Mutating a nanobody against a SnoaL-like domain-containing protein

The target is a SnoaL-like domain-containing protein from Pseudomonadota: MNAIVTPQTDATEQMTWSQAEALLAGYQKQWNTGDIDNYMQGFADDIVVEFADLPRIQGKTDLKAFILARLARQKGYQLKKTLRGVVGSTIICSWTASWTDSKTGKSMKGRGIEFIEIQKEKCVYWEATFNAWPEGEAPDSLFV

The starting nanobody, numbered sequentially rather than by an antibody scheme, is: EVQLVESGGGLVQAGGSLRLSCVASGITIGDDLLAWYRQPPGNERDWVATIFKDITFYADSVKGRFTVSRDNAKNTLYLQMNSLEPEDTATYYCWDLDDKIWGQGTLVTVSS

Co-folded model of the target and the binder:
């Protein structure tokens, strides 16, 4: 798999900070209100997704199934995305989130960093790394 | 320790059926998010199906032909594979999202 980050090919393809902020706000709102059908409209049919150490997800249909399975587990999910940079049509953001784990009943916190590549107003590549932990418990990350 | 052990693979003719089993130990089946993945020869590992509680999801390529289920009394995840095609040839793995552990895999070969 080759994910292409196109920093800048011409002026008409360069995303402004304001455009990137608007996209992130939209993604955040659609996620936080459970508007998954509209959320999915933002992805290309042949999207490639690289989430942490999970196998690659190929295609919009498989991504939707993954997201729905995740939401069955992560109840009351609240997401806040923060824009960190824009390089050509690639958005760089961080996020924080909270949810209840429907298996354990624990209150959870999460944080992550993402690259979101946009072509023709659709996300074509989405890469993220992240951690999640129960609120109020000691961290278990190997780097801390 | 959590272990996942797949079985039930083998050689089958196109159009045939197989039932794969994944016996879990160290976890309580019915509460975990579990999935089946497959790795065709020479290719990347692909998602096949997911089950969480009573909710199931399927990849487009297997929808209508494969059924994922679980039996809590046996602590076992199943994959019923019907109308098998040569493209279903792969090593099949079960995956536990909670513990981030893979099984060892069971080979399914579908001959034309």
């Amino acid at each position: 798999m080759n994910a292409i980050v196109t920093p800048q090919t011409d002026a008409t393809e360069q995303m402004t900070w304001s455009q990137a902020e608007a996209l992130l706000a939209g993604y955040q709102k659609q996620w936080n209100t459970g508007d998954i059908d509209n959320y999915m409209q933002g992805f290309a049919d042949d999207i490639v997704v690289e989430f942490a150490d999970l196998p690659r997800i190929q295609g919009k249909t498989d991504l939707k199934a993954f997201i729905l399975a995740r939401l069955a587990r992560q109840k009351g999910y609240q997401l806040k995305k923060t824009l960190r940079g824009v390089v050509g049509s690639t958005i760089i953001c961080s996020w924080t989130a909270s949810w209840t784990d429907s298996k354990t009943g624990k209150s959870m916190k999460g944080r992550g960093i993402e690259f979101i590549e946009i072509q023709k107003e659709k996300c074509v590549y989405w890469e993220a790394t992240f951690n999640a932990w129960p609120e109020g418990e000691a961290p278990d990350s190997l780097f801390v | 320790e959590v272990q996942l052990v797949e079985s039930g693979g083998g050689l089958v003719q196109a159009g045939g059926s197989l039932r794969l089993s994944c016996v879990a130990s160290g976890i309580t089946i019915g509460d975990d998010l579990l999935a089946w993945y497959r790795q065709p020869p020479g290719n990347e590992r692909d998602w096949v199906a997911t089950i969480f509680k009573d909710i199931t999801f399927y990849a487009d390529s297997v929808k209508g032909r494969f059924t994922v289920s679980r039996d809590n009394a046996k602590n076992t995840l199943y994959l019923q594979m019907n109308s098998l095609e040569p493209e279903d040839t792969a090593t099949y793995y079960c995956w536990d999202l909670d513990d981030k552990i893979w099984g060892q895999g069971t080979l399914v070969t579908v001959s034309s």

All the structures here, and the effect of every mutation, come from computational predictions rather than measurements.

1. The first mutant is L33→E in the binder's CDR1, where the leucine rests against target A69 on a helix. If the binder takes this mutation, its complex with the target is predicted to form more readily. E33 makes salt bridges with target R70 and R73, so the likely gain comes from giving two neighbouring arginines a negative partner, which leucine cannot be. This mutant becomes the working design.

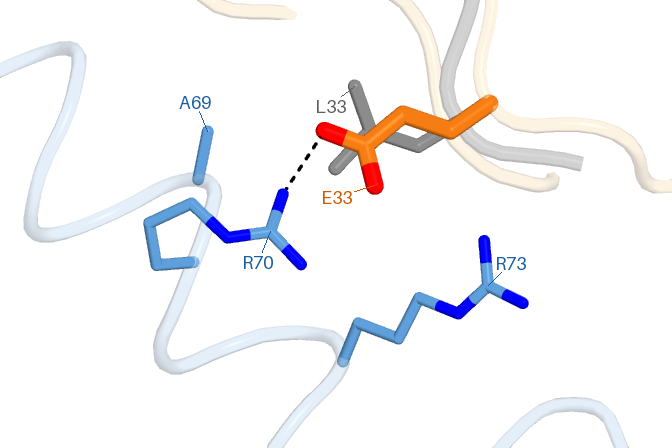
L33→E beside target A69, R70 and R73, with the old side chain in gray, the new one in orange and target residues in blue. These views use one predicted model apiece and draw its polar contacts as dashes; the text goes by what most predictions agree on, which may be fewer bonds.

2. Next is I55→L in CDR2, where the isoleucine only grazes target A72. The prediction is a binder likely tighter than the working design. Leucine grazes A72 in much the same way, so the contacts don't explain the gain. L55 is carried forward.

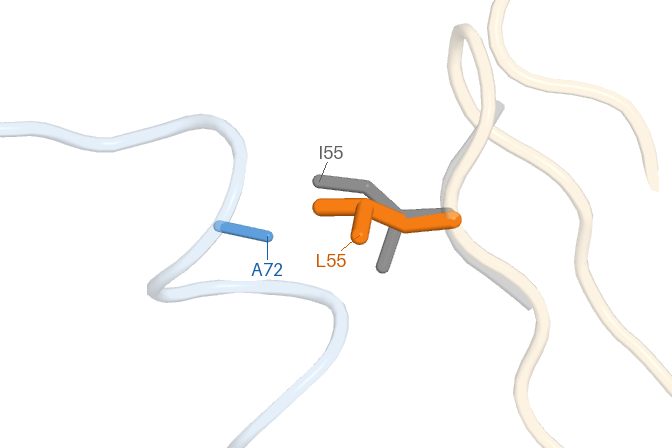
I55→L beside target A72.

3. This mutant pairs E33→D in CDR1 with D98→Y in CDR3. E33 forms salt bridges with target R70 and R73, while D98 forms them with target R73 and K103 and also lies against that lysine. Following the two mutations, the modelled complex shows severely impaired binding. No reliable pose emerges, so there are no new contacts to read. Shortening one acid and replacing the other with a bulky ring plausibly undoes the charge pairing, though the blame can't be divided. Neither mutation is kept.

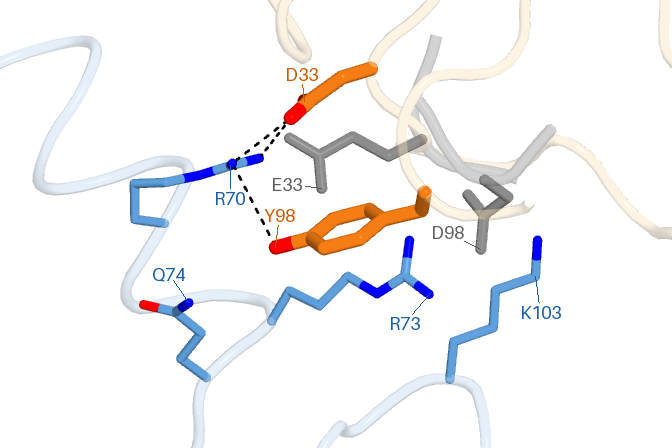
E33→D and D98→Y with target R70, R73, Q74 and K103.

4. Here D31→Y in CDR1 comes with F57→L in CDR2. D31 sits against target K103, and F57 against target L68 and A69. With both mutations, the binder is expected to bind far more tightly. Y31 only brushes K103, while L57 keeps both helix contacts and also reaches target A65. A leucine may fit this alanine-rich helix face better than a rigid ring does, but this mutant alone can't separate the two changes. Both join the working design.

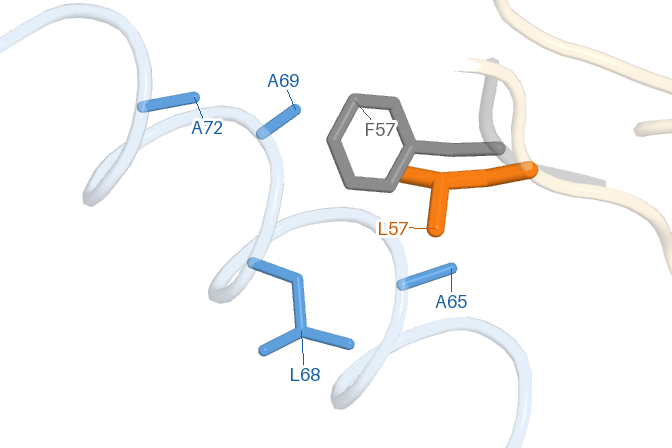
F57→L with target A65, L68, A69 and A72.

5. L97→F changes a CDR3 leucine that lies against L54 in a target loop. In this model, the mutation appears to leave the binder no better or worse at binding the target. The ring makes glancing contact with target L54, P55 and F66, and binder E33 loses its salt bridge to target R73. Several light contacts may roughly make up for what is lost. The working design keeps L97.

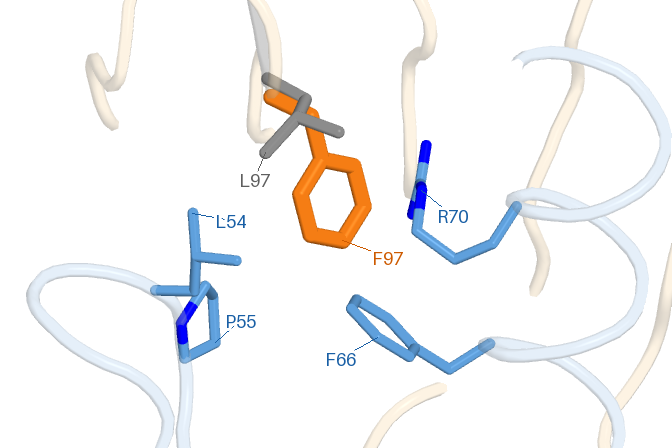
L97→F with target L54, P55, F66 and R70.

6. K53→Q replaces a CDR2 lysine that hydrogen bonds to the backbone of target S102. Relative to the working design, it is predicted to be highly detrimental to binding. The binder adopts a different pose, with Q53 against target A69. Glutamine can donate hydrogen bonds too, so lysine's longer reach or positive charge is probably what suits the S102 loop. K53 stays.

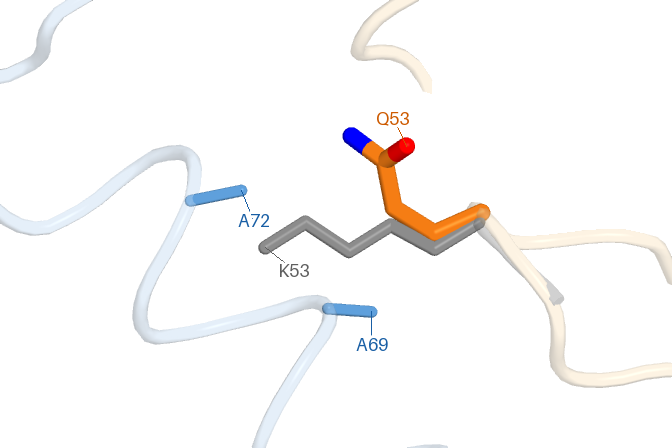
K53→Q with target A69 and A72, the old binder laid onto the new pose.

7. This mutant combines D32→N in CDR1 with L97→F. D32 has a salt bridge to target K103, and L97 contacts target L54. If the binder undergoes both changes, the complex is predicted to form about as readily as before. N32 hydrogen bonds to K103, F97 again skims target L54, P55 and F66, and binder W95 picks up contact with L54. Since L97→F alone makes little difference, a neutral hydrogen bond seems an adequate stand-in for the salt bridge at position 32. Neither change is carried forward.

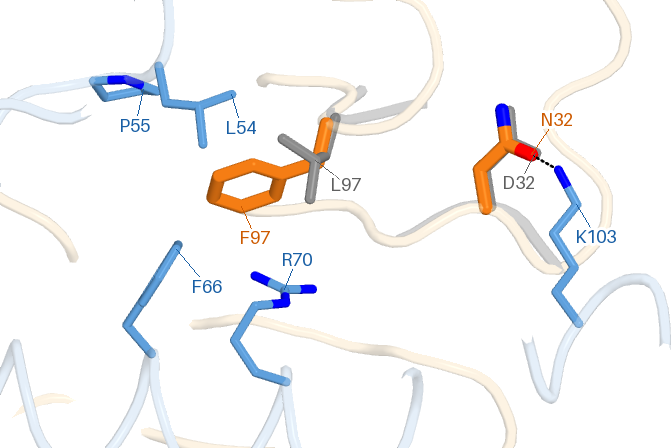
D32→N and L97→F with target L54, P55, F66, R70 and K103.

8. Y31→D restores the starting residue at a CDR1 position where tyrosine just brushes target K103. The computed binding comes out on par with the working design. Aspartate also makes only marginal contact with K103, and binder K100 gains contact with target L54. This mutant retains L57 without Y31, which points to F57→L as the source of the large gain in mutant 4. The working design keeps Y31.

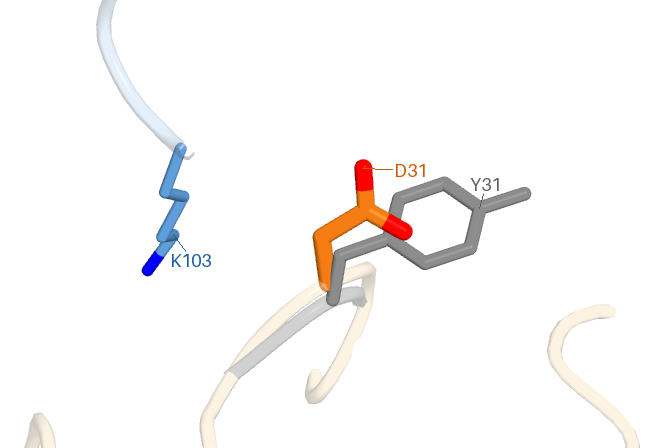
Y31→D beside target K103.

9. I29→V trims a CDR1 residue that has no consistent contact with the target. Following this mutation, the modelled complex shows essentially unchanged binding. Valine makes no lasting contact either, and the loss of one carbon presumably leaves the loop's shape intact. I29 is retained.

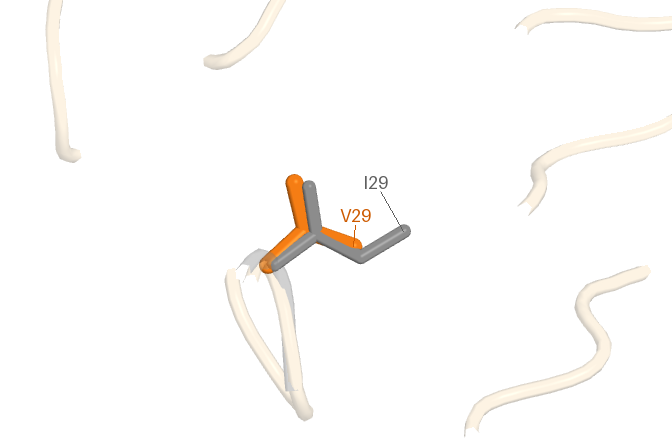
I29→V, with no target residue close enough to be drawn.

10. F52→Y adds a hydroxyl to a CDR2 ring that lies against target A72, R73 and K103. With tyrosine there, the binder is expected to bind about as tightly. The ring keeps those contacts and adds hydrogen bonds to target S102 and the backbone of K103. Elsewhere, binder E44 trades its salt bridge with target R56 for a hydrogen bond to target Q58. Polar groups must give up bonds to water to pair at an interface, which may be why the additions bring no net benefit. F52 stays.

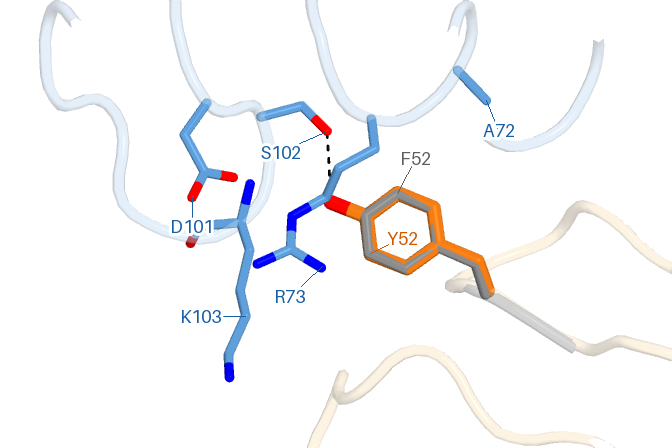
F52→Y with target A72, R73, D101, S102 and K103.

11. L97→I swaps the CDR3 leucine next to target L54 for its isomer. In this model, the swap appears to leave the binder much worse at binding the target. There is no trustworthy pose to inspect. Leucine and phenylalanine are both tolerated here and neither branches at the beta carbon, so isoleucine's branch close to the backbone may crowd its neighbours or distort CDR3. The mutation is dropped.

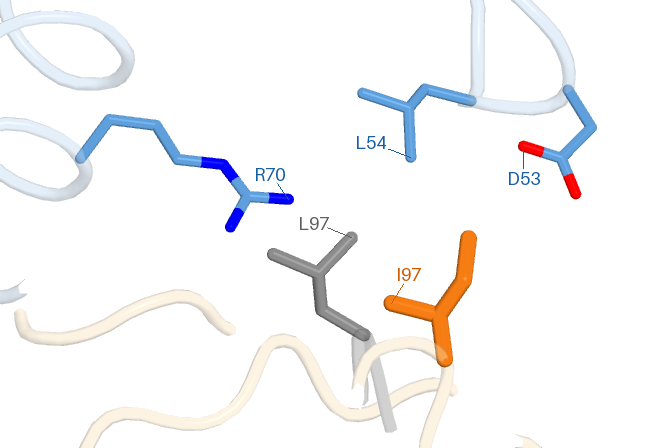
L97→I with target D53, L54 and R70.

12. D98→A removes the CDR3 carboxylate that pairs with target R73 and K103. Compared with the working design, this is predicted to be strongly detrimental to binding. The binder can no longer be placed with confidence. D98 links a helix arginine and a loop lysine on the target, and alanine can pair with neither, so the acid looks like an anchor. Its loss could also account for mutant 3, leaving the effect of E33→D unknown. D98 is kept.

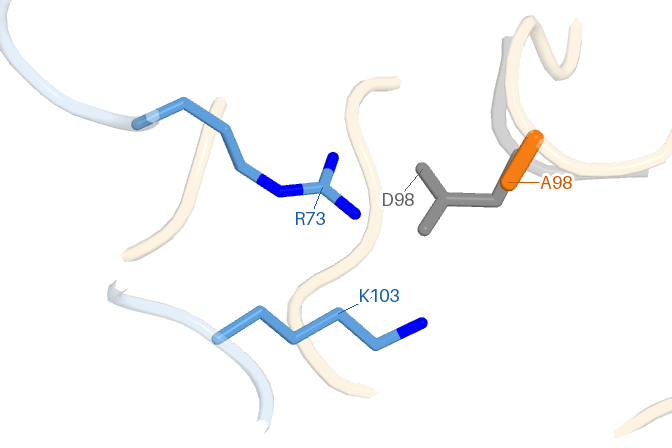
D98→A with target R73 and K103, the mutant laid onto the earlier design's pose.

13. F52→S and L55→F come together in CDR2. In the working design, F52 lies against target A72, R73 and K103, and L55 now rests on target A69. If the binder takes both mutations, the complex is predicted to form far less readily. The pose shifts, S52 has no stable contact, and F55 meets target L68. Binder E33 loses both salt bridges and K53 loses its bond to target S102, while binder E33, W47 and L57 gain contacts with target A69, T61 and K64, respectively. Removing one ring, adding the other, or both may push the binder out of register. Neither is adopted.

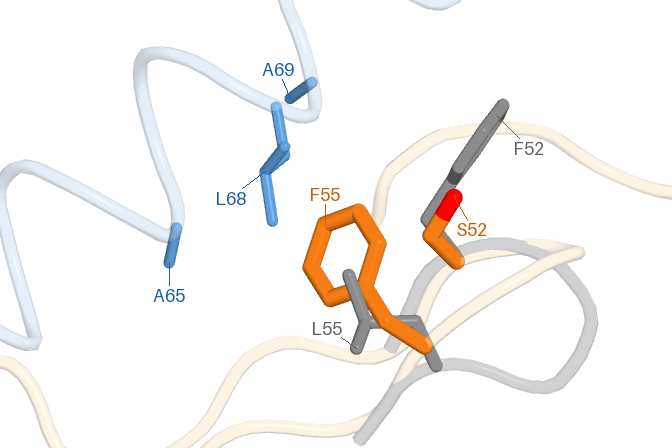
F52→S and L55→F with target A65, L68 and A69, the old binder laid onto the new pose.

14. L57→V shortens the CDR2 side chain that spans target A65, L68 and A69. The prediction is a binder likely far looser than the working design. Valine reaches only A65. Binder E44, W95 and L97 also lose their respective contacts with target R56, P55 and L54, although binder D60 gains a backbone hydrogen bond to target D62 and binder D98 settles against target K103. Valine is probably too short for this patch, while phenylalanine may be too bulky to sit as well as leucine. L57 stays.

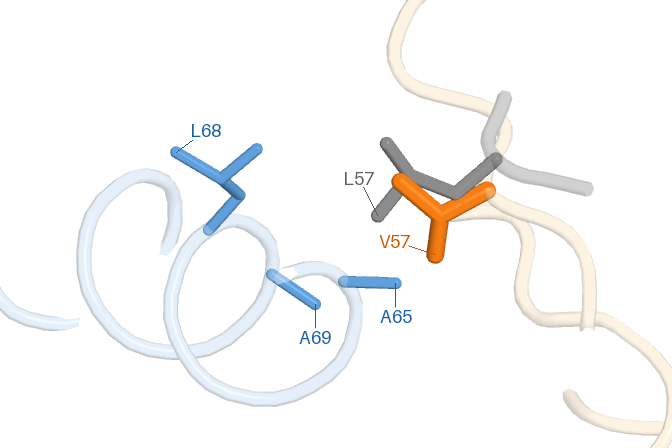
L57→V with target A65, L68 and A69.

15. D32→N and K53→Q alter the residues that make a salt bridge to target K103 and a hydrogen bond to the backbone of target S102, respectively. Following the pair, the modelled complex shows greatly impaired binding. The pose changes, with N32 hydrogen bonding to K103 and Q53 lying against target A69. K53→Q is the likely cause, since it behaves much the same alone and D32→N is tolerated in mutant 7. Both are discarded.

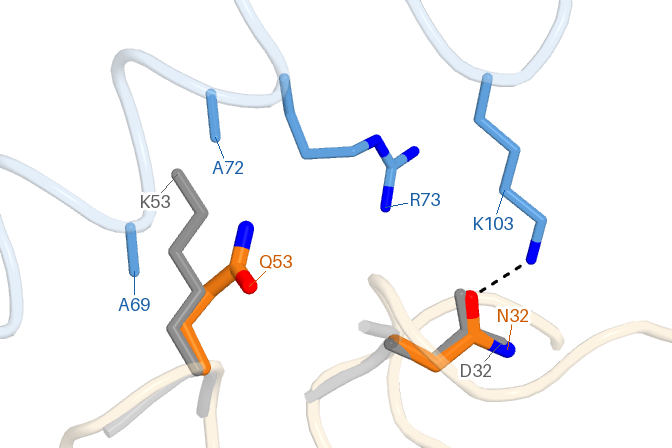
D32→N and K53→Q with target A69, A72, R73 and K103, the old binder laid onto the new pose.

The best design overall is mutant 4, which carries D31→Y, L33→E, I55→L and F57→L. Its interface is modelled with confidence, and it is predicted to bind far better than the starting nanobody.

Its sequence is: EVQLVESGGGLVQAGGSLRLSCVASGITIGYDELAWYRQPPGNERDWVATIFKDLTLYADSVKGRFTVSRDNAKNTLYLQMNSLEPEDTATYYCWDLDDKIWGQGTLVTVSS

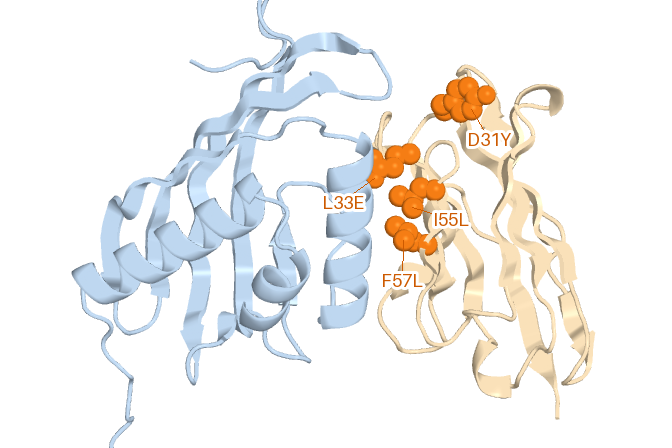
The whole final complex, with the target in pale blue, the binder in pale orange and the side chains that differ from the start as orange spheres.

For this target, the predictions favor acids facing the basic patch of R70, R73 and K103, namely glutamate at binder position 33 and aspartate at 98. They also favor lysine at binder 53 to reach the backbone of target S102. Binder 32 appears to accept aspartate or asparagine, and the substitutions tried at 29 and 31 matter little.

At the hydrophobic contacts, shape counts. Along the target helix from A65 to R73, the predictions prefer leucine at binder 57, prefer leucine to isoleucine at 55, and accept phenylalanine or tyrosine at 52. Against target L54, binder 97 can be leucine or phenylalanine. Binder Y37, W95 and W102 surround target P55 in the final model, though no mutant tests them.

The changes to avoid in the binder, going by these predictions, are removing the acid at 98, glutamine at 53, isoleucine at 97, valine at 57, and serine at 52 together with phenylalanine at 55.